# Replacements in a nanobody against ribosomal protein bL21

The target is bacterial large ribosomal subunit protein bL21.

Target sequence: MLSENFAVIRVKGKQYKVAKGDIIFIDKTEEKKIEPEVLLLAKDNKIEVGNPLLPKSKVSVKILEEIVKGEKIHILKYKAKSRYRKKIGFRPLYTKLQIENIA

Starting nanobody, numbered sequentially along the chain: QVQLVESGGGMVQPGGSLRLSCAASGFTSGFSLMSWVRRAPGKGPEWVSTINLDNGNTYYADSVKGRFTISRDNAKNTLYLQMNSLKPEDTALYYCARFLLNYITKETRFYWGQGTQVTVSS

Folding the sequences together gives this model.
Amino acid sequence: MLSENFAVIRVKGKQYKVAKGDIIFIDKTEEKKIEPEVLLLAKDNKIEVGNPLLPKSKVSVKILEEIVKGEKIHILKYKAKSRYRKKIGFRPLYTKLQIENIA
Amino acid sequence: QVQLVESGGGMVQPGGSLRLSCAASGFTSGFSLMSWVRRAPGKGPEWVSTINLDNGNTYYADSVKGRFTISRDNAKNTLYLQMNSLKPEDTALYYCARFLLNYITKETRFYWGQGTQVTVSS
């Protein structure tokens, strides 16, 4: 039976399923260190579920890029008294992280 | 809305077998695990087994390996726990639990059933 090591972490109010070496994109942050909260840990053929957190479990991350632009999003605007349509472009900003270790 | 209903508990002699069922309802999207957790009299919750609904991988506590088998029937949306070679220490209230991570909202939800009693005694 193959074992699977992974965690579910919370960073800035959002949750991610991660394994060692994974790349994730979180909302852009100026924080110099990121300390994910661990909600669930699958390690050594065992599952631990937090209530809500597992304070003794640690997931370390490395900031690879502080600012990454996402795909451009086009927003259509329509004004009630005009046949003119306006298209607005927008790119969300992210911070790119790599999962270093799951303990 | 997810609902979990356990059944199949009862009284059995040592060495006997039981099969627990957990009927799940509600649509789920994202990463999902389903688990069995038990609570023996006077003790806290003890994790028994988990199945990863995405890839079918299974996990067992050391105390039940080789005796218990977790499985699912996706057509009936039902989780099973086959319990063989039952021992008095397996006596507990058995809960079905479901963990969901929504890939779009990045939110988690954890659901518990009401439990089904298993009693192993002479």
């Amino acid at each position: 039976m193959l074992s699977e090591n992974f965690a579910v972490i919370r960073v800035k109010g959002k949750q991610y399923k991660v394994a060692k070496g994974d790349i994730i994109f979180i909302d852009k942050t100026e924080e110099k260190k990121i300390e994910p909260e661990v909600l669930l840990l699958a390690k050594d053929n065992k599952i631990e579920v937090g209530n809500p957190l597992l304070p003794k479990s640690k997931v370390s991350v490395k900031i690879l890029e502080e600012i990454v632009k996402g795909e451009k999003i086009h927003i259509l605007k329509y004004k009630a008294k005009s046949r003119y349509r306006k298209k607005i472009g927008f790119r969300p900003l992210y911070t790119k992280l790599q999962i270093e270790n799951i303990a | 809305q997810v609902q979990l209903v356990e059944s199949g508990g009862g009284m059995v002699q040592p060495g006997g077998s039981l099969r627990l069922s957990c009927a799940a309802s509600g649509f789920t999207s994202g990463f999902s695990l389903m688990s069995w957790v038990r609570r023996a009299p006077g003790k806290g919750p003890e994790w028994v087994s988990t199945i990863n609904l995405d890839n079918g991988n299974t996990y067992y506590a050391d105390s039940v390996k080789g005796r218990f088998t977790i499985s699912r029937d996706n057509a009936k949306n039902t989780l099973y726990l086959q319990m063989n070679s039952l021992k008095p220490e397996d006596t507990a209230l058995y809960y079905c639990a479901r963990f969901l991570l929504n890939y779009i909202t990045k939110e988690t939800r954890f659901y518990w059933g009401q439990g089904t009693q298993v009693t192993v005694s002479s």

Nothing here is measured in a lab: structures and outcomes alike are computed predictions.

## K106G

Lys106, in the binder's CDR3 loop, rests against target Lys14 and forms a backbone-to-backbone hydrogen bond with target Gln15. Glycine removes its side chain.

The K106G mutant is predicted to bind more weakly than the parent sequence, meaning the best design so far, which changes only when a mutant improves on it. The mutant cannot be placed reliably on the target. Lost side-chain contact or a looser loop could be responsible.

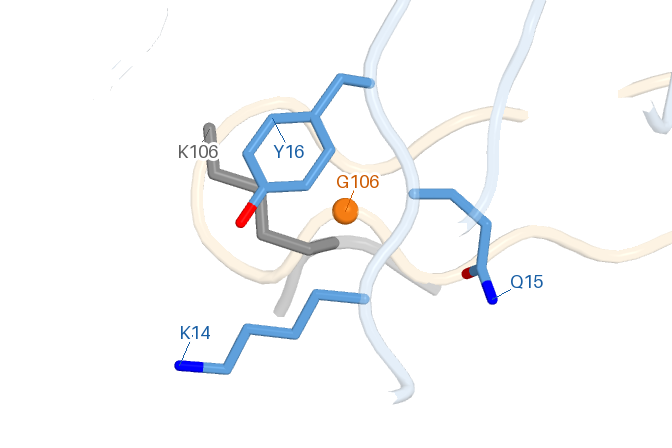
K106G overlaid on the parent's pose near target Lys14, Gln15 and Tyr16, with the old side chain gray, the new residue orange and target residues blue. Here and below, any dashes link polar atoms that lie close in one sampled model; the text counts only contacts that most of the models share.

## N55H

Asn55, in the binder's CDR2, hydrogen-bonds to target Glu4. This replacement exchanges its amide for a histidine ring.

Computationally, the binder carrying N55H binds less favorably than the parent sequence. Its position on the target is uncertain. Histidine can also donate a hydrogen bond, but its shape may fit poorly beside Glu4.

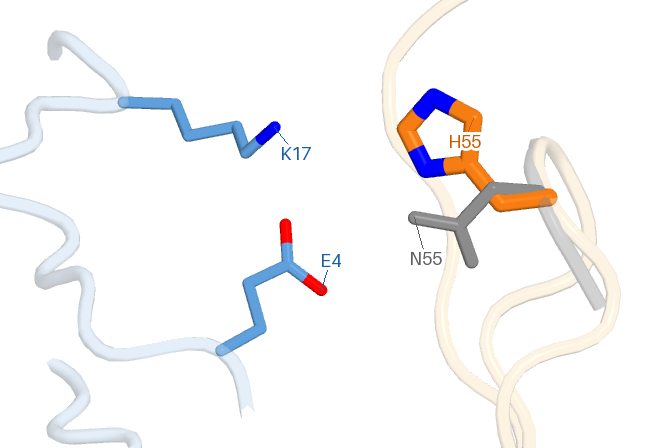
N55H overlaid on the parent's pose, with target Glu4 and Lys17.

## K106D

Aspartate shortens binder Lys106 and reverses its charge, where it meets target Lys14 and the Gln15 backbone.

In this binder, K106D is predicted to reduce binding, and no dependable pose emerges. An acid beside a target lysine looks attractive on paper, but the packing of a longer side chain may matter more here than charge.

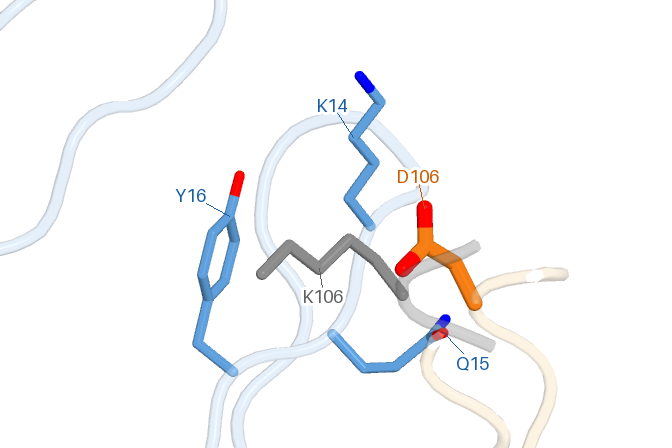
K106D with target Lys14, Gln15 and Tyr16.

## F110L

Phe110, in the binder's CDR3, touches target Val49. Leucine is also hydrophobic, but smaller and not aromatic.

The F110L mutant is expected to show weaker binding than the parent sequence. Its contacts cannot be assigned with confidence, though leucine may simply be too short to reach Val49 well.

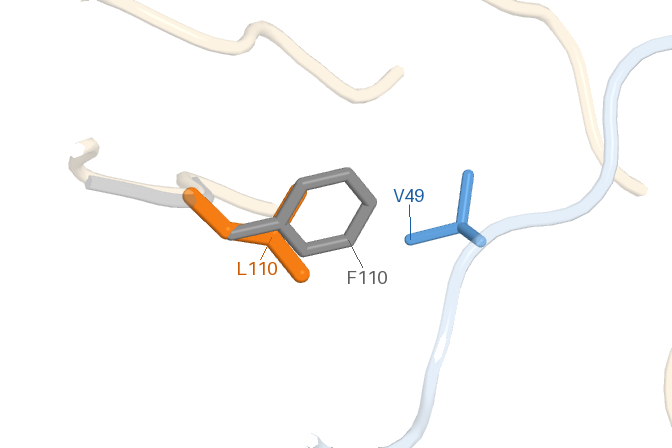
F110L overlaid on the parent's pose, with target Val49.

## Y59D

Tyr59, in the binder's CDR2, lies against target Asn45 and Ile47. Aspartate puts a small charged group in place of its ring.

The Y59D binder is computed to bind unfavorably compared with the parent sequence, and it finds no well-defined placement. A carboxylate is costly to strip of water, which probably makes it a poor neighbor for the nonpolar Ile47.

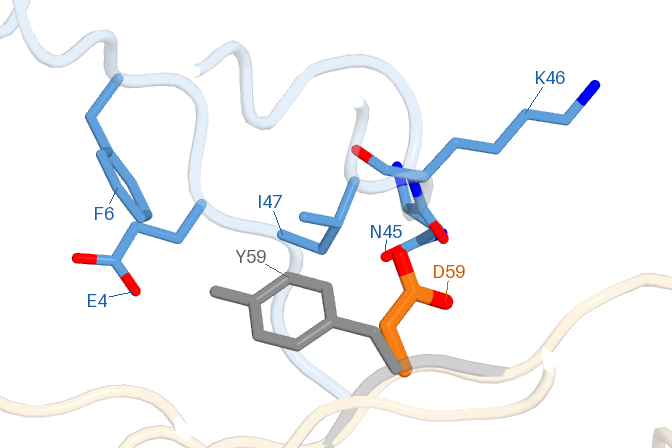
Y59D overlaid on the parent's pose, near target Glu4, Asn45 and Ile47.

## Y59Q

Glutamine, neutral and longer than aspartate, now takes the place of binder Tyr59 beside target Asn45 and Ile47.

Y59Q reduces predicted binding and leaves the pose unresolved. Negative charge is therefore unlikely to be the whole problem at this position. A flexible amide may be no substitute for a broad ring.

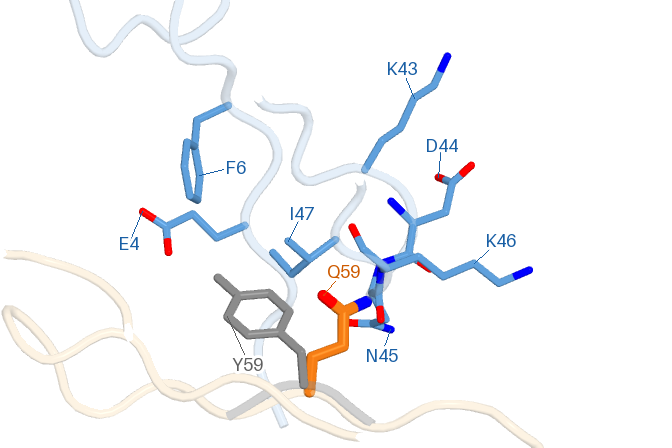
Y59Q overlaid on the parent's pose, near target Asn45, Lys46 and Ile47.

## K106V

Binder Lys106, the neighbor of target Lys14 and Gln15, becomes valine, a short, branched hydrophobic residue.

The K106V mutant is expected to bind less well than the parent sequence. There is no trustworthy pose to inspect, but the result suggests that nonpolar character cannot make up for lost reach.

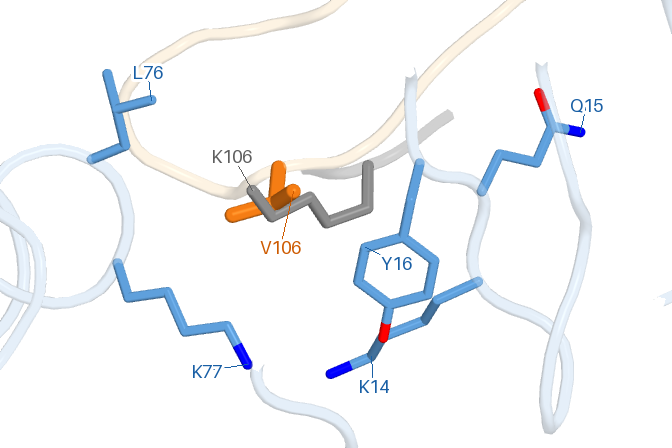
K106V with target Lys14, Gln15, Tyr16, Leu76 and Lys77.

## Y59T

Threonine keeps a hydroxyl at binder position 59, on a much smaller frame than the tyrosine that contacts target Asn45 and Ile47.

Computationally, the Y59T binder compares unfavorably with the parent sequence, and its binding geometry is uncertain. Aspartate, glutamine and threonine all fall short, which points to the size and flat surface of tyrosine as the useful features.

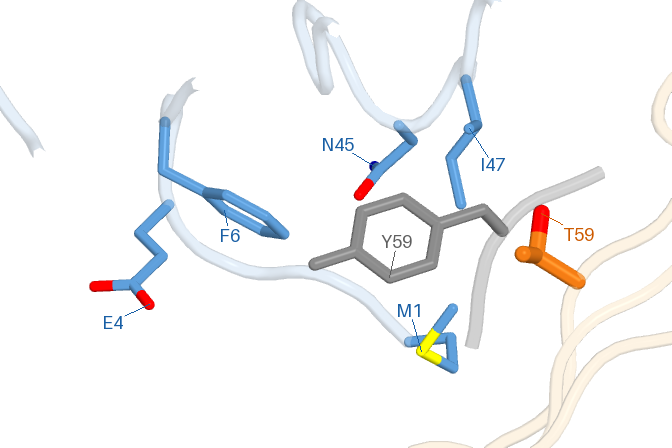
Y59T with target Glu4, Phe6, Asn45 and Ile47.

## K106H

Histidine puts a compact, polar aromatic ring at binder position 106, where lysine touches target Lys14 and pairs with the Gln15 backbone.

In this binder, K106H boosts predicted binding, and the mutant becomes the parent sequence. His106 keeps the backbone pairing, nestles against target Lys14, Gln15 and Tyr16, and adds a side-chain hydrogen bond to the Gln15 backbone. The ring probably helps by offering both a packing surface and a well-placed nitrogen. Elsewhere, binder Tyr59 gains a hydrogen bond to the backbone of target Glu4, while binder Phe110 loses contact with target Val49.

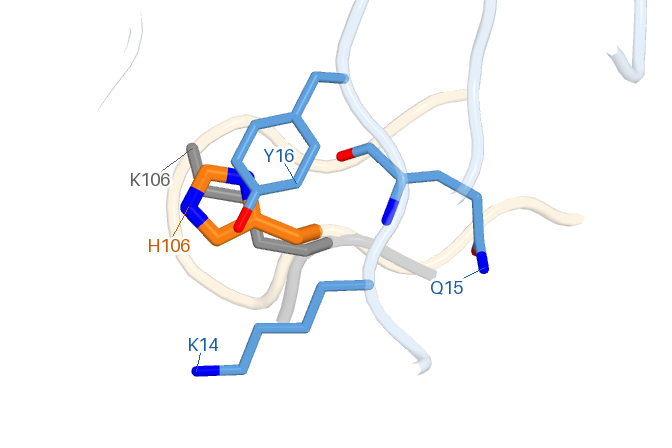
K106H with target Lys14, Gln15 and Tyr16.

## H106Y

Binder His106 contacts target Lys14 through Tyr16 and bonds to the Gln15 backbone through both its main chain and its ring. Tyrosine offers a larger ring.

The H106Y mutant is expected to bind more weakly than the parent sequence. Tyr106 retains the backbone pairing and the contacts with Lys14 and Tyr16, but loses the packing and the side-chain hydrogen bond at Gln15. Aromatic character alone seems insufficient without histidine's ring nitrogen.

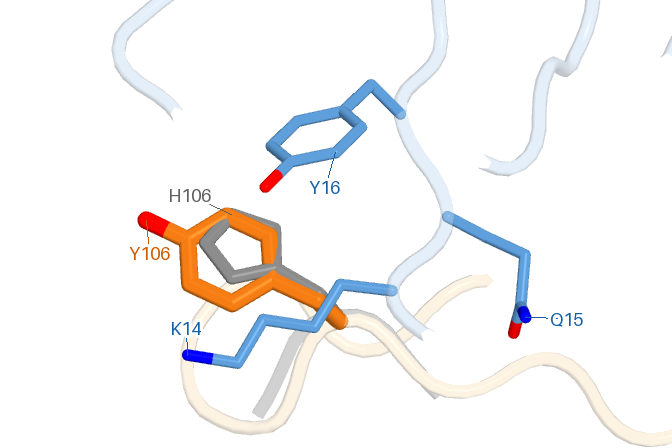
H106Y with target Lys14, Gln15 and Tyr16.

## F110W

In the current parent sequence, Phe110 has no consistent contact with the target. Tryptophan enlarges this CDR3 side chain.

Computationally, the F110W binder binds more favorably than the parent sequence, so the replacement is carried forward. Trp110 reaches target Val49, although binder Phe99 no longer touches target Leu40 and binder His106 stops packing against target Gln15. Together with the leucine result, this suggests that a large side chain is needed to span the gap to Val49.

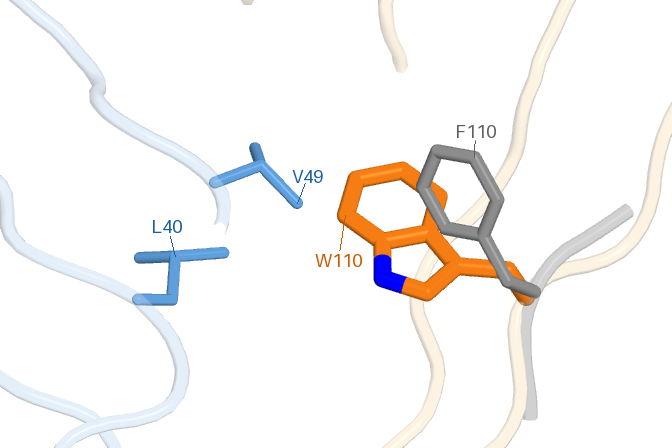
F110W with target Leu40 and Val49.

## N57I

Asn57, in the binder's CDR2, hydrogen-bonds to target Glu4. Isoleucine has a hydrocarbon side chain that cannot make this bond.

N57I is predicted to strengthen binding and joins the parent sequence. Ile57 lies along target Leu2, Ser3 and Glu4, and binder Tyr59 now also presses against Glu4. Because binder Asn52 and Asn55 already supply polar partners for Glu4, position 57 is probably more useful covering the target's N-terminal loop.

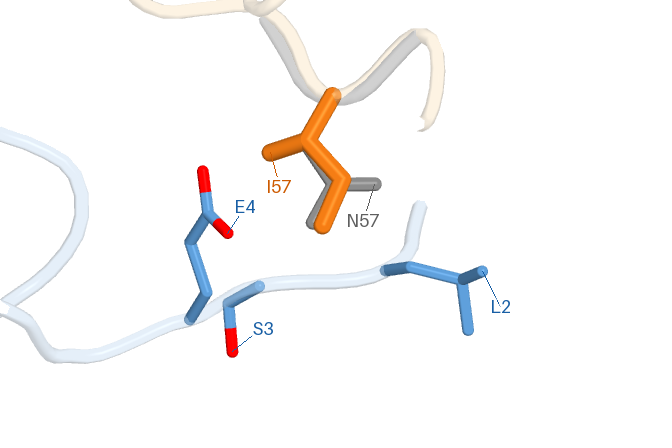
N57I with target Leu2, Ser3 and Glu4.

## N55R

Binder Asn55 makes a neutral hydrogen bond to target Glu4. Arginine brings a positive charge and a much longer side chain.

The N55R mutant is predicted to show weaker binding than the parent sequence. Arg55 forms a salt bridge with Glu4, but binder Tyr59 loses its hydrogen bond and packing there, and binder Ile57 loses target Leu2. The new ion pair apparently does not repay the disturbance. As with histidine, a bulkier residue seems to suit this position less than asparagine.

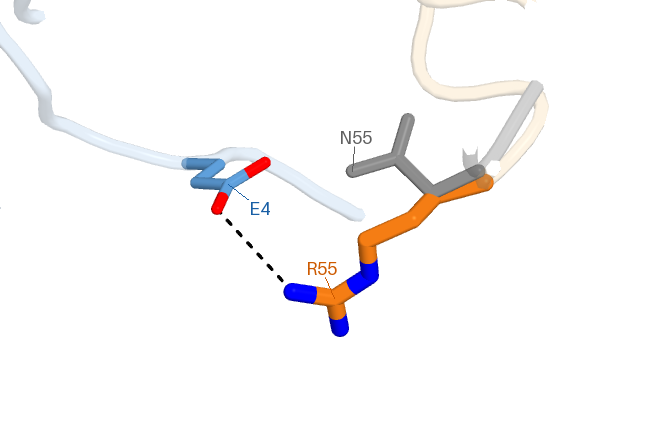
N55R with target Glu4.

## T58R

Thr58, in the binder's CDR2, makes no lasting contact with the target. It is replaced with arginine.

Computationally, the T58R binder binds comparably to the parent sequence, which keeps threonine. Arg58 finds no stable partner either. Although it lies between two interface residues, its side chain probably points away from the target.

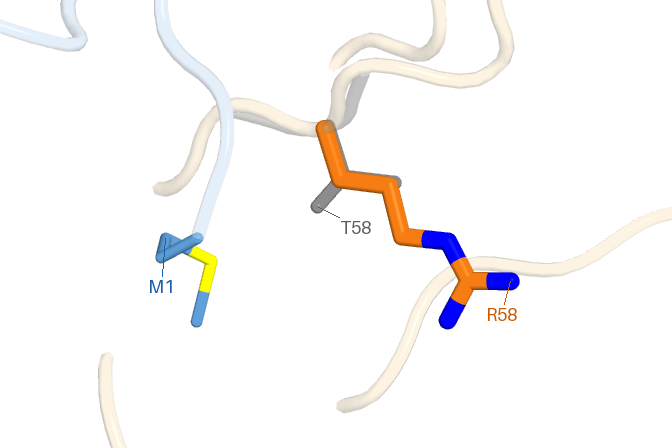
T58R with target Met1.

## H106T

Binder His106 sits against target Lys14 and Tyr16 and hydrogen-bonds to the Gln15 backbone. Threonine is polar too, but shorter and without a ring.

In this binder, H106T reduces modelled binding. Thr106 keeps only the backbone pairing with Gln15. That pairing also survives with tyrosine, so histidine's advantage likely comes from its side-chain interactions.

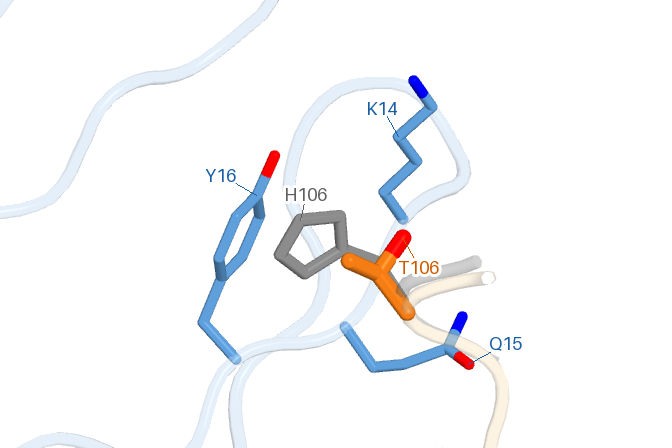
H106T with target Lys14, Gln15 and Tyr16.

## N52K

Asn52, in the binder's CDR2, is another hydrogen-bond partner of target Glu4. Lysine adds length and positive charge.

The N52K mutant is expected to bind on par with the parent sequence and is not carried forward. Lys52 forms a salt bridge with Glu4 and touches target Phe6, but it also approaches the positive charge of target Lys17. Binder Ile57 loses target Leu2, and the hydrogen bond from binder Tyr59 shifts to the Glu4 backbone. Gains and costs plausibly cancel.

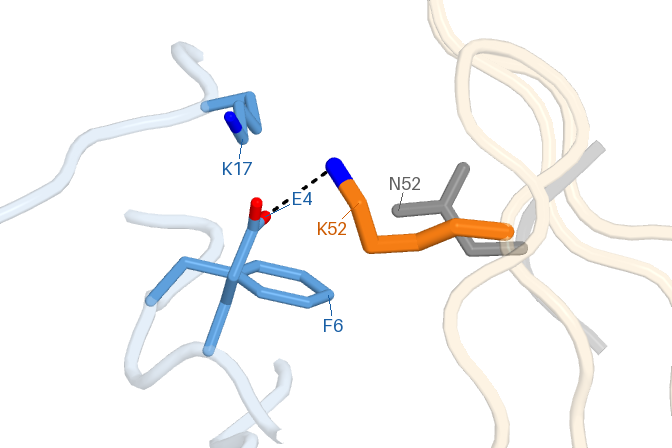
N52K with target Glu4, Phe6 and Lys17.

## T108R

Thr108, in the binder's CDR3, fits against target Gln15 and hydrogen-bonds to it through both backbone and side chain. Arginine is much larger and carries a charge.

Computationally, the T108R binder binds far less favorably than the parent sequence. No reliable pose is available to explain the large drop. Arginine removes the threonine hydroxyl and may also crowd a closely fitted part of the interface.

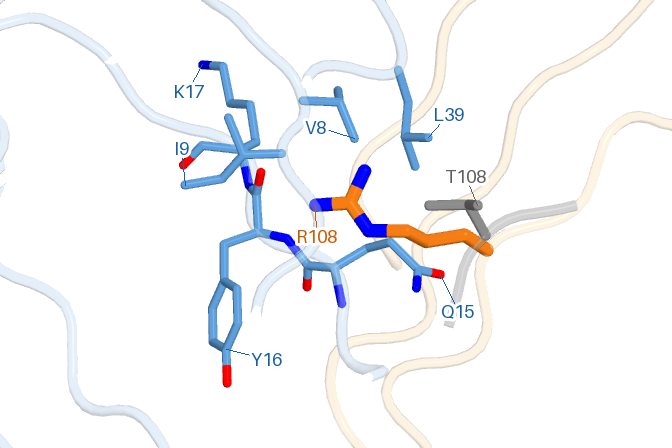
T108R overlaid on the parent's pose, near target Val8, Gln15, Lys17 and Leu39.

## L101I

Leu101, in the binder's CDR3, lies across target Gln15, Tyr16 and Lys17. Isoleucine has the same atoms but branches closer to the backbone.

L101I is predicted to reduce binding, so leucine stays. Ile101 keeps Lys17 and picks up target Val8, but gives up Gln15 and Tyr16. Shape appears to matter here even when size and hydrophobicity hardly change.

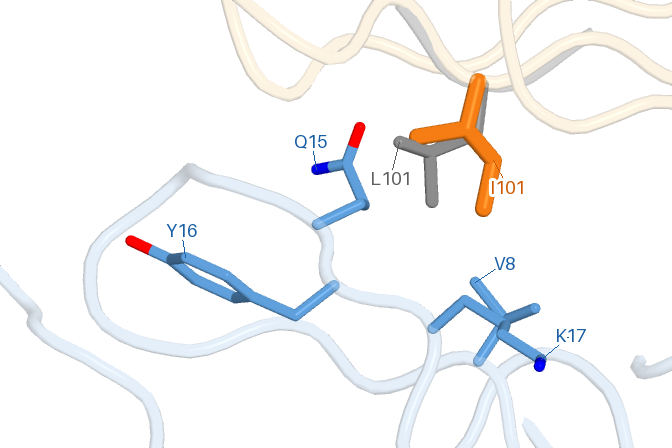
L101I with target Val8, Gln15, Tyr16 and Lys17.

## The design carrying N57I, K106H and F110W

The best design of the series combines these three replacements. It is predicted to bind far better than the starting nanobody, and its interface is modelled with confidence.

Final sequence: QVQLVESGGGMVQPGGSLRLSCAASGFTSGFSLMSWVRRAPGKGPEWVSTINLDNGITYYADSVKGRFTISRDNAKNTLYLQMNSLKPEDTALYYCARFLLNYITHETRWYWGQGTQVTVSS

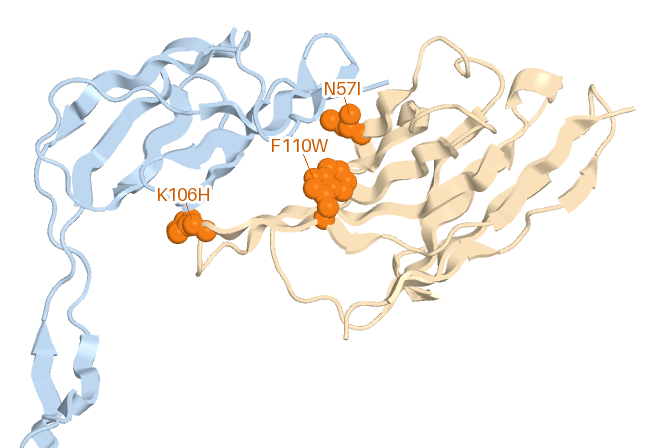
The whole final complex, with the target pale blue, the binder pale orange and the side chains that differ from the start as orange spheres.

## What bL21 wants from a binder

Along the target strand from Lys14 to Lys17, the predictions favor a closely fitted CDR3. Binder position 106 does best with histidine, which combines ring packing with a hydrogen bond to the target backbone. Position 108 favors the small, hydrogen-bonding threonine over arginine, and position 101 favors leucine over its isomer.

Around target Glu4, they favor compact neutral donors at binder positions 52 and 55, although lysine is tolerated at 52. Beside these, a hydrophobic Ile57 covers the target's N-terminal loop, and the aromatic Tyr59 stretches between target Glu4 and Ile47.

The target's hydrophobic strand residues call for nonpolar cover, with a large tryptophan at binder position 110 preferred for reaching Val49. Binder Phe31 and Leu33 meet target Phe6, binder Phe99 meets target Val8, and binder Trp47 and Thr50 meet target Ile47. Binder Asp62 adds a salt bridge to target Lys46, which also lies near the like-charged binder Lys65. Apart from 110, these positions are not varied, so their best residues remain unknown.

The predictions argue against shrinking binder positions 59, 106 or 110, and against bulky side chains at 55 or 108. They also give no reward for a new salt bridge that displaces neighboring contacts, favoring side chains that add packing while leaving target Glu4 and Gln15 with their hydrogen-bond partners.